Nanobody variants against a putative GntR family regulator

The starting design is a nanobody that rests its CDR loops and part of its framework against helices of the target, a putative GntR family transcriptional regulator from the Rhizobium/Agrobacterium group. None of these binders has been made or assayed, so all structures and binding effects are predictions.

Target sequence: MLDQSSPLSHLSLQPEGKNAFAFKRLKRALITCELAPADAVSEGEISERFGLGRAAVRNALARLEVEGFISPIPRNGWQVAPITGAAIGDILEARNLVQPQLATGVFTPEELANLRGVASQLDALIDRAETEAVLASRALDRSFLTLLAKPRGEIVVQWLNSALDHSARLLSYFEGSHPNYIPSSHTALVDLLENGDGAAAKGLLLDDLRRFREYIVDRMLRSKTFTSAFPQVAAATRMSEQPSINPSTASKILVGPSNSKKKGNEQ

Starting design: QLQLVESGGGLVQAGGSMRLSCAASGTISDYTFGWHRQAPGKQRELVAKINDPGPKADDSVKGRFTISRDNTKNTVYLQMNSLKVEDTAVYYCAAIDIEGNFQKYWGQGTQVTVSS

Structure prediction before any mutation:
Amino acid sequence: MLDQSSPLSHLSLQPEGKNAFAFKRLKRALITCELAPADAVSEGEISERFGLGRAAVRNALARLEVEGFISPIPRNGWQVAPITGAAIGDILEARNLVQPQLATGVFTPEELANLRGVASQLDALIDRAETEAVLASRALDRSFLTLLAKPRGEIVVQWLNSALDHSARLLSYFEGSHPNYIPSSHTALVDLLENGDGAAAKGLLLDDLRRFREYIVDRMLRSKTFTSAFPQVAAATRMSEQPSINPSTASKILVGPSNSKKKGNEQ
Amino acid sequence: QLQLVESGGGLVQAGGSMRLSCAASGTISDYTFGWHRQAPGKQRELVAKINDPGPKADDSVKGRFTISRDNTKNTVYLQMNSLKVEDTAVYYCAAIDIEGNFQKYWGQGTQVTVSS
């Protein structure tokens, strides 16, 4: 929707700088949960809160709807996408379909050098628990995965980025102000790629995703705010508290993914 | 959809042992499980989980509590040894469908009371 009276013939090829700024600012607010999951918000509230023009907000929210972060409420504004079990499962599946396959390409020496450079920078931060170091390590991990994806083309990069954006939002949601999830080192993966062993490199990426899933599931188990309403079939007498979580099931008694050459399961 | 029913709670003397069971209404192989407890006036806390990889107990009960599962009986167990008065709580089983929609399910809880 146009909100300017300028002639379109000269300016229609140039997106507004204010639209790009509003999109980035609001996307950050959604990913960091500054705009909280499941909240209802109006364009006016967002415009006032973030100091953004109404037209820029409307444009940004339409784009963020396409990315799955927010949806319109008929006649009542917008709802920030809730974080549900189904949403978590969708994000994990998307990563499983895209991320391990990134390792099966052929990489040029320049691409391998770039990957190794980022992996080395990541290694310098992996043992540090300070909030800033954890967040920087996640940014380097994302840079590494993006470089890994680039030889596969821009559409694959876009699929990866969508899954990573939603993954970052999950981390913000479960961790709040105390980030704990530290990415894996990628040095061994680069070694395998340099040796042309894409199958083993794919295995390392699968291990990374299993580790991420285990972390998210642990946080889901611990979280009281994660939605699963299980009304106490209450004794109906003296009710002092209402439980708020309904169990969901899935367990594989997983033999640790890289645990052993023993093929047997521990039970 | 999955129903969880805890049993095995009751009164026990300090230093004693007790085993809790969580019977599931269906196949449990695709689920991860946690045992939680809620003492009076306290927040619910995870005390043990069983998932990828295997069983793990929280540090507060490490060495005393062990979680296990029997997929043929669709049951998850919490073995509690060397019980202390501070272990008195309602114990809940929770499950997450990690091969499906990641829904979280709770049981109704079973009371454990440890007397000195």
């Amino acid at each position: 929707m146009l909100d300017q009276s300028s002639p379109l013939s000269h300016l229609s090829l140039q997106p507004e700088g204010k639209n790009a700024f509003a999109f980035k600012r609001l996307k950050r607010a959604l990913i960091t949960c500054e705009l909280a999951p499941a909240d209802a918000v109006s364009e006016g509230e967002i415009s006032e809160r973030f100091g953004l023009g109404r037209a820029a907000v409307r444009n940004a929210l339409a784009r963020l709807e396409v990315e799955g972060f927010i949806s319109p409420i008929p006649r009542n504004g917008w709802q920030v996408a809730p974080i549900t079990g189904a949403a978590i499962g969708d994000i994990l599946e998307a990563r499983n379909l895209v991320q391990p396959q990134l390792a099966t390409g052929v990489f040029t020496p320049e691409e391998l050098a770039n990957l190794r450079g980022v992996a080395s920078q990541l290694d310098a931060l992996i043992d540090r628990a300070e909030t800033e170091a954890v967040l920087a390590s996640r940014a380097l991990d994302r840079s590494f995965l993006t470089l890994l994806a680039k030889p596969r083309g821009e559409i694959v990069v876009q699929w990866l980025n969508s899954a990573l954006d939603h993954s970052a939002r999950l981390l913000s949601y479960f961790e709040g102000s105390h980030p704990n999830y530290i990415p894996s080192s990628h040095t061994a993966l680069v070694d395998l790629l340099e040796n042309g062993d894409g199958a083993a490199a794919k295995g390392l990426l699968l291990d990374d995703l299993r580790r991420f899933r285990e972390y998210i599931v642990d946080r889901m188990l611990r979280s009281k705010t994660f939605t699963s309403a299980f009304p106490q079939v209450a004794a109906a007498t003296r009710m002092s508290e209402q439980p708020s979580i309904n169990p969901s099931t899935a367990s594989k008694i997983l033999v640790g993914p890289s645990n052993s050459k023993k093929k047997g399961n521990e039970q | 959809q999955l129903q969880l029913v805890e049993s095995g709670g009751g009164l026990v003397q300090a230093g004693g042992s007790m085993r809790l069971s969580c019977a599931a209404s269906g196949t449990i192989s695709d689920y991860t499980f946690g045992w939680h407890r809620q003492a009076p006036g306290k927040q619910r806390e995870l005390v043990a989980k069983i998932n990828d990889p295997g069983p793990k107990a929280d540090d507060s009960v490490k060495g005393r509590f062990t979680i296990s599962r029997d997929n043929t009986k669709n049951t998850v167990y919490l073995q509690m040894n060397s019980l202390k008065v501070e272990d008195t709580a309602v114990y809940y089983c929770a499950a997450i469908d990690i091969e499906g929609n990641f829904q979280k399910y709770w049981g109704q809880g079973t009371q454990v009371t440890v007397s000195s």

Numbering runs sequentially along each chain, without an antibody scheme. In CDR3, Phe102 lies against target Gly85, Ile88, Gly89, Leu92, Arg213, Val217 and Met220. Binder Thr32, Leu46, Ile96 and Ile98 cover a strip including target Val217, Met220 and Leu221. In CDR2, Lys49 and Asp52 form salt bridges with target Asp218 and Arg213, respectively. This design begins as the current lead, from which each mutant is built and against which it is judged.

The first mutant changes Tyr31 to Trp, Ala95 to Gln, Phe102 to Leu and Tyr105 to Phe, and is a far poorer predicted binder. No reliable pose emerges. Only Phe102 had substantial contacts, making its loss the likeliest cause.

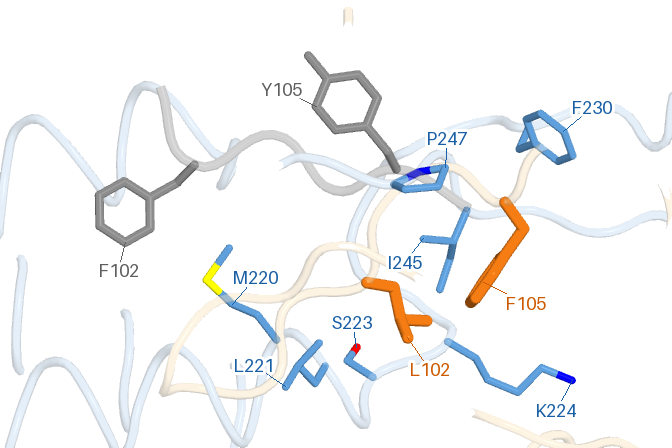
Phe102 to Leu and Tyr105 to Phe are overlaid on the earlier pose near target Met220, Leu221 and Phe230, with old side chains gray, new ones orange and target residues blue. Here and below, any dashes link polar atoms that lie close in one sampled model; the description keeps to bonds found in a majority of the models.

Changing Thr32 to Tyr, Asn51 to Arg, Gly54 to Arg and Asn101 to Leu is predicted to diminish binding. Tyr32 and Arg51 reach target Glu214, and Leu101 leans on target Ala86. These added contacts do not explain the decline, though the binder also sits differently.

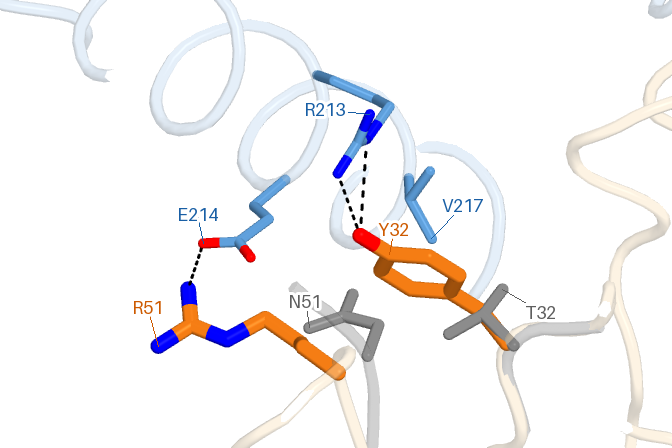
Thr32 to Tyr and Asn51 to Arg appear in the new pose beside target Arg213, Glu214 and Val217.

With Ile96 to Val, Asn101 to Gly, Phe102 to Arg and Lys104 to Ala, predicted binding is greatly reduced. The binder cannot be placed with confidence. All four original residues touched the target, Lys104 through several hydrogen bonds to its backbone, so the blame may be shared.

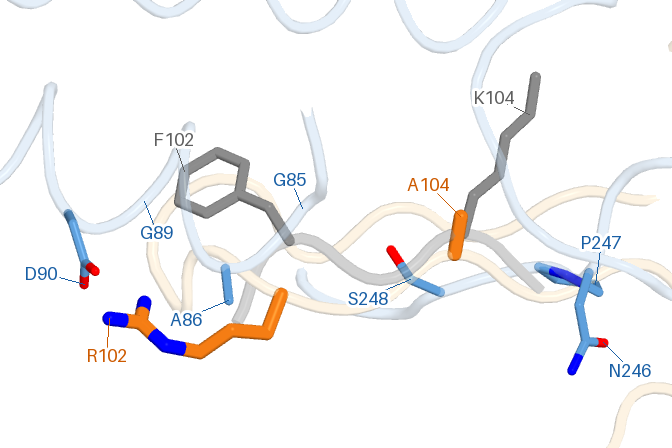
Phe102 to Arg and Lys104 to Ala are overlaid on the earlier pose near target Gly85, Gly89 and Asn246.

Asp30 to Ser, Tyr31 to Phe, Pro53 to Asp and Ile98 to Thr give a better predicted binder. Where Pro53 rested on target Glu214, Asp53 forms a salt bridge with target Arg210, perhaps outweighing repulsion from Glu214. Thr98 keeps contact with target Val217 and adds a backbone hydrogen bond to Arg213. Positions 30 and 31 make no lasting contact. This mutant becomes the current lead.

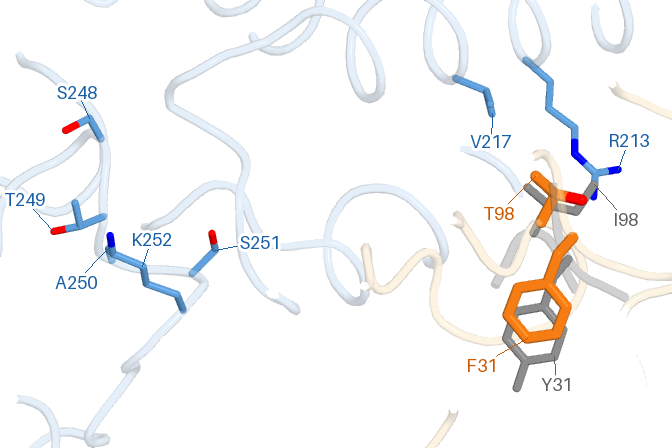
Ile98 to Thr and Tyr31 to Phe are shown with target Arg213, Val217 and Ser248 through Lys252.

Phe102 to Ile with Tyr105 to Ser is predicted to diminish binding sharply. Ile102 misses target Arg213 and Val217, and binder Asn101 loses its backbone hydrogen bond to target Ala86. Position 105 hardly meets the target, suggesting that isoleucine is a poor substitute for the ring.

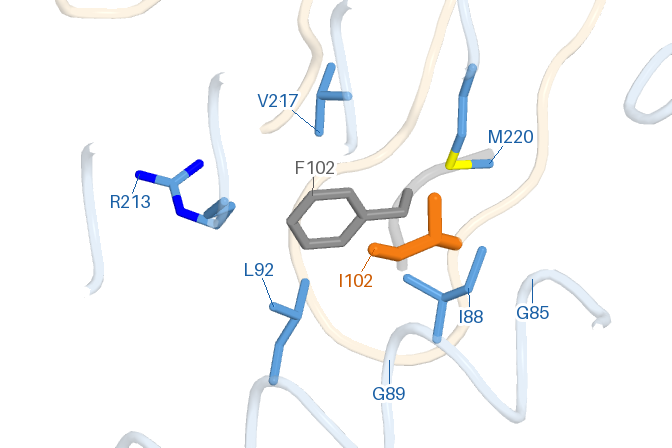
Phe102 to Ile is shown among target Ile88, Leu92, Arg213, Val217 and Met220.

Pairing Thr32 to Tyr with Phe102 to Leu yields a much poorer predicted binder. Tyr32 gains hydrogen bonds to target Arg213 and Glu214, but Leu102 reaches only target Gly85, Ile88 and Met220. Hydrophobicity alone seems insufficient at 102.

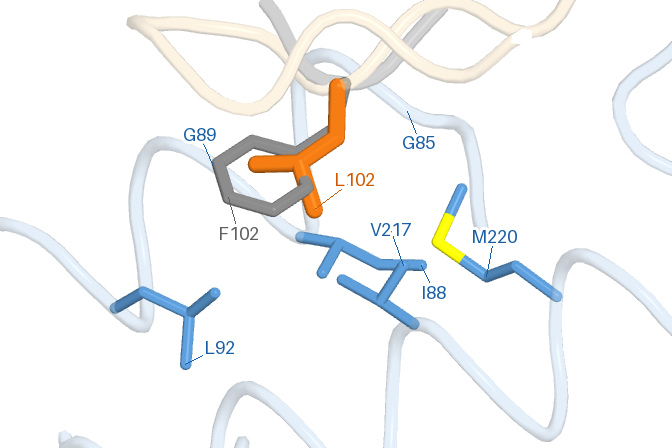
Phe102 to Leu appears in the new pose with target Gly85, Ile88, Leu92 and Met220.

For Gly34 to Asn, Asp58 to Gln, Asn101 to Ser and Lys104 to Leu, predicted binding is severely reduced. The salt bridge from Asp58 to target Arg222 becomes a neutral hydrogen bond, and Ser101 lacks the backbone bond to target Ala86. Leu104 loses the lysine's hydrogen bonds and its contact with target Phe226, bonding instead to the backbone of Asn246. Asn34 settles against target Leu221, apparently without offsetting these losses.

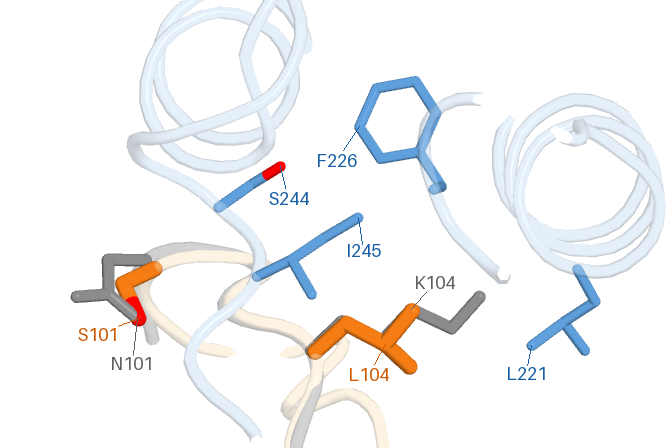
Lys104 to Leu and Asn101 to Ser appear in the new pose with target Leu221, Phe226 and Ile245.

Ala57 to Tyr and Phe102 to Arg make a far poorer predicted binder. Its placement is uncertain. Ala57 had no stable contact, so the probable cost is putting a charge into the ring's largely nonpolar site.

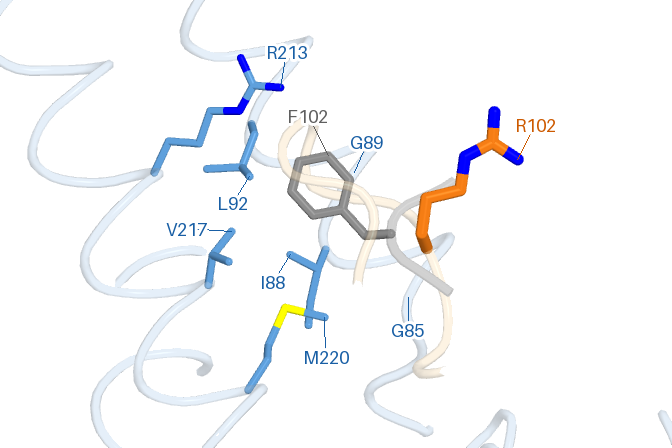
Phe102 to Arg is overlaid on the earlier pose among target Ile88, Leu92, Arg213 and Met220.

After Phe33 to Leu, Asn101 to Leu, Phe102 to Tyr and Lys104 to Val, predicted binding is essentially unchanged. Tyr102 keeps every ring contact except target Ile88, suggesting that another aromatic fits. Leu101 preserves the backbone bond to target Ala86, and Val104 touches target Phe226 without the lysine's hydrogen bonds. The current lead stays.

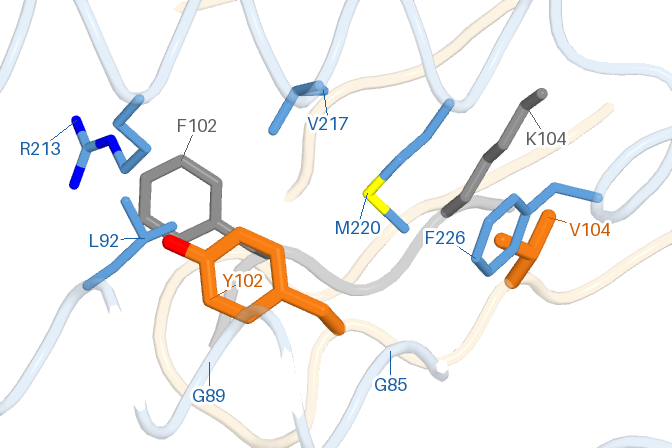
Phe102 to Tyr and Lys104 to Val are shown with target Leu92, Val217, Met220 and Phe226.

Thr32 to Val, Phe33 to Leu, Lys49 to Asp and Thr98 to Gln produce a poorer predicted binder. Asp49 faces target Asp218, turning attraction into repulsion. It pairs with target Arg222 instead, while binder Asp53 and Asp58 lose their salt bridges. Val32 and Gln98 still touch target Val217, so disrupted charge pairing is a plausible cause.

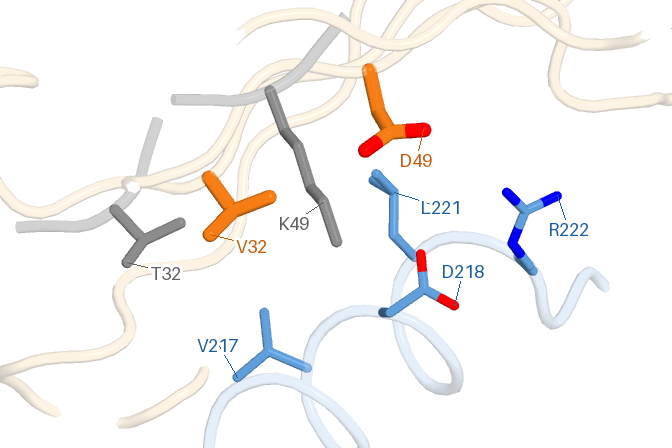
Lys49 to Asp and Thr32 to Val are shown with target Val217, Asp218, Leu221 and Arg222.

Asn51 to Ser together with Lys104 to Ile is predicted to boost binding. Ser51 hydrogen-bonds to target Glu214, where asparagine had no steady partner. Ile104 gives up the lysine's hydrogen bonds but stays against target Phe226, a suitable nonpolar neighbor. Either substitution could be responsible, and both pass into the current lead.

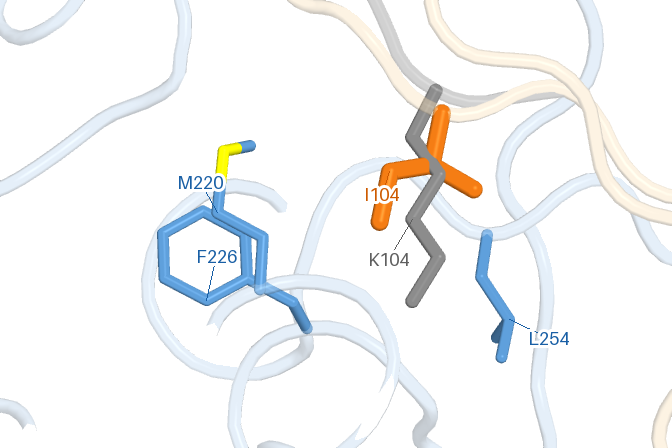
Lys104 to Ile appears in the new pose with target Met220, Phe226 and Leu254.

Thr32 to Met, Ser51 to Ala, Asp53 to Glu and Phe102 to Tyr leave predicted binding about the same. Ala51 drops the hydrogen bond to target Glu214, and Glu53 the salt bridge to target Arg210. New contacts with target Arg213, packing from Met32 and a hydrogen bond from Tyr102, may compensate. None is carried forward.

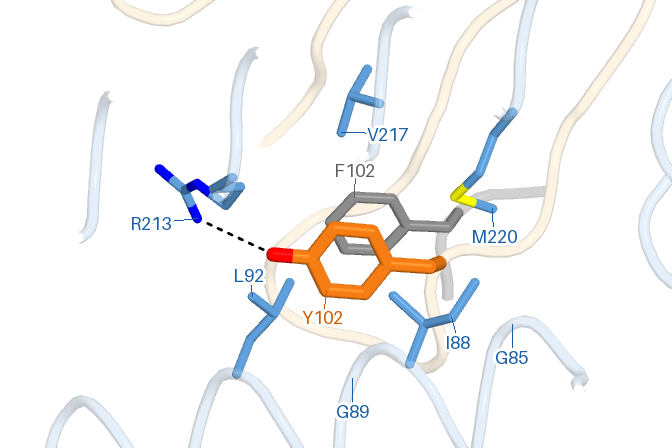
Phe102 to Tyr is shown among target Ile88, Leu92, Arg213 and Val217.

With Thr98 to Ile and Glu99 to Ser, predicted binding is improved. Thr98 only grazes the target in the current lead, whereas the restored isoleucine presses against target Arg213. This hints that threonine did not drive the earlier gain. Position 99 has no consistent contact, though removing its charge could matter. This mutant takes over as the current lead.

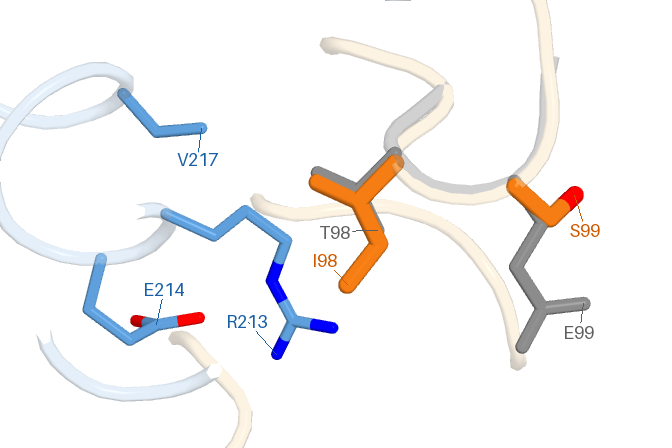
Thr98 to Ile and Glu99 to Ser are shown beside target Arg213, Glu214 and Val217.

Combining Ile98 to Thr with Phe102 to Arg is predicted to diminish binding greatly. Thr98 merely brushes target Arg213, while Arg102 loses both Arg213 and Val217. The backbone bond to target Ala86 also disappears. Again, arginine appears ill-suited to the ring's site.

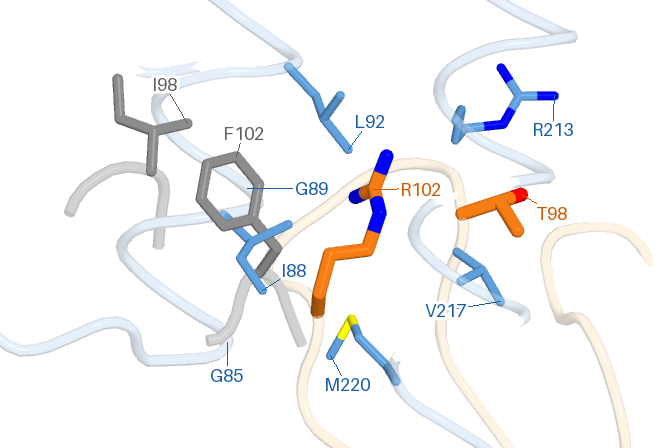
Phe102 to Arg and Ile98 to Thr are shown with target Ile88, Arg213, Val217 and Met220.

The best design overall is thus the current lead, a far better predicted binder than the start, with a confidently modelled interface. It carries Asp30 to Ser, Tyr31 to Phe, Asn51 to Ser, Pro53 to Asp, Glu99 to Ser and Lys104 to Ile.

Final design: QLQLVESGGGLVQAGGSMRLSCAASGTISSFTFGWHRQAPGKQRELVAKISDDGPKADDSVKGRFTISRDNTKNTVYLQMNSLKVEDTAVYYCAAIDISGNFQIYWGQGTQVTVSS

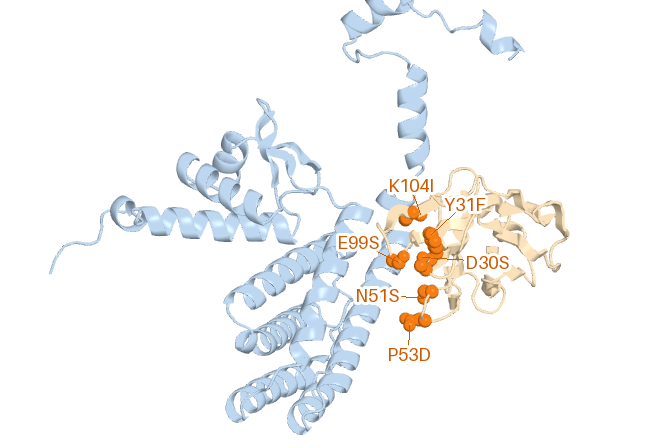
The final complex shows the target in pale blue and the binder in pale orange, with side chains that differ from the start as orange spheres.

Above all, the predictions favor an aromatic ring, Phe or Tyr, at binder position 102, spanning target Leu92, Arg213, Val217 and Met220. Around it they favor nonpolar packing: binder Ile96 on target Met220 and Leu221, Ile98 on target Arg213, and Ile104 on target Phe226. Position 101 appears to need mainly its backbone bond to target Ala86.

At the polar edge, the favored pattern pairs binder Ser51 with target Glu214, Lys49 with target Asp218, and Asp52, Asp53 and Asp58 with target Arg213, Arg210 and Arg222, respectively. The predictions argue against Leu, Ile or Arg at 102 and, more tentatively, against an acid at 49 or Tyr at 32. Because every mutant combines substitutions, each single-position preference remains an inference.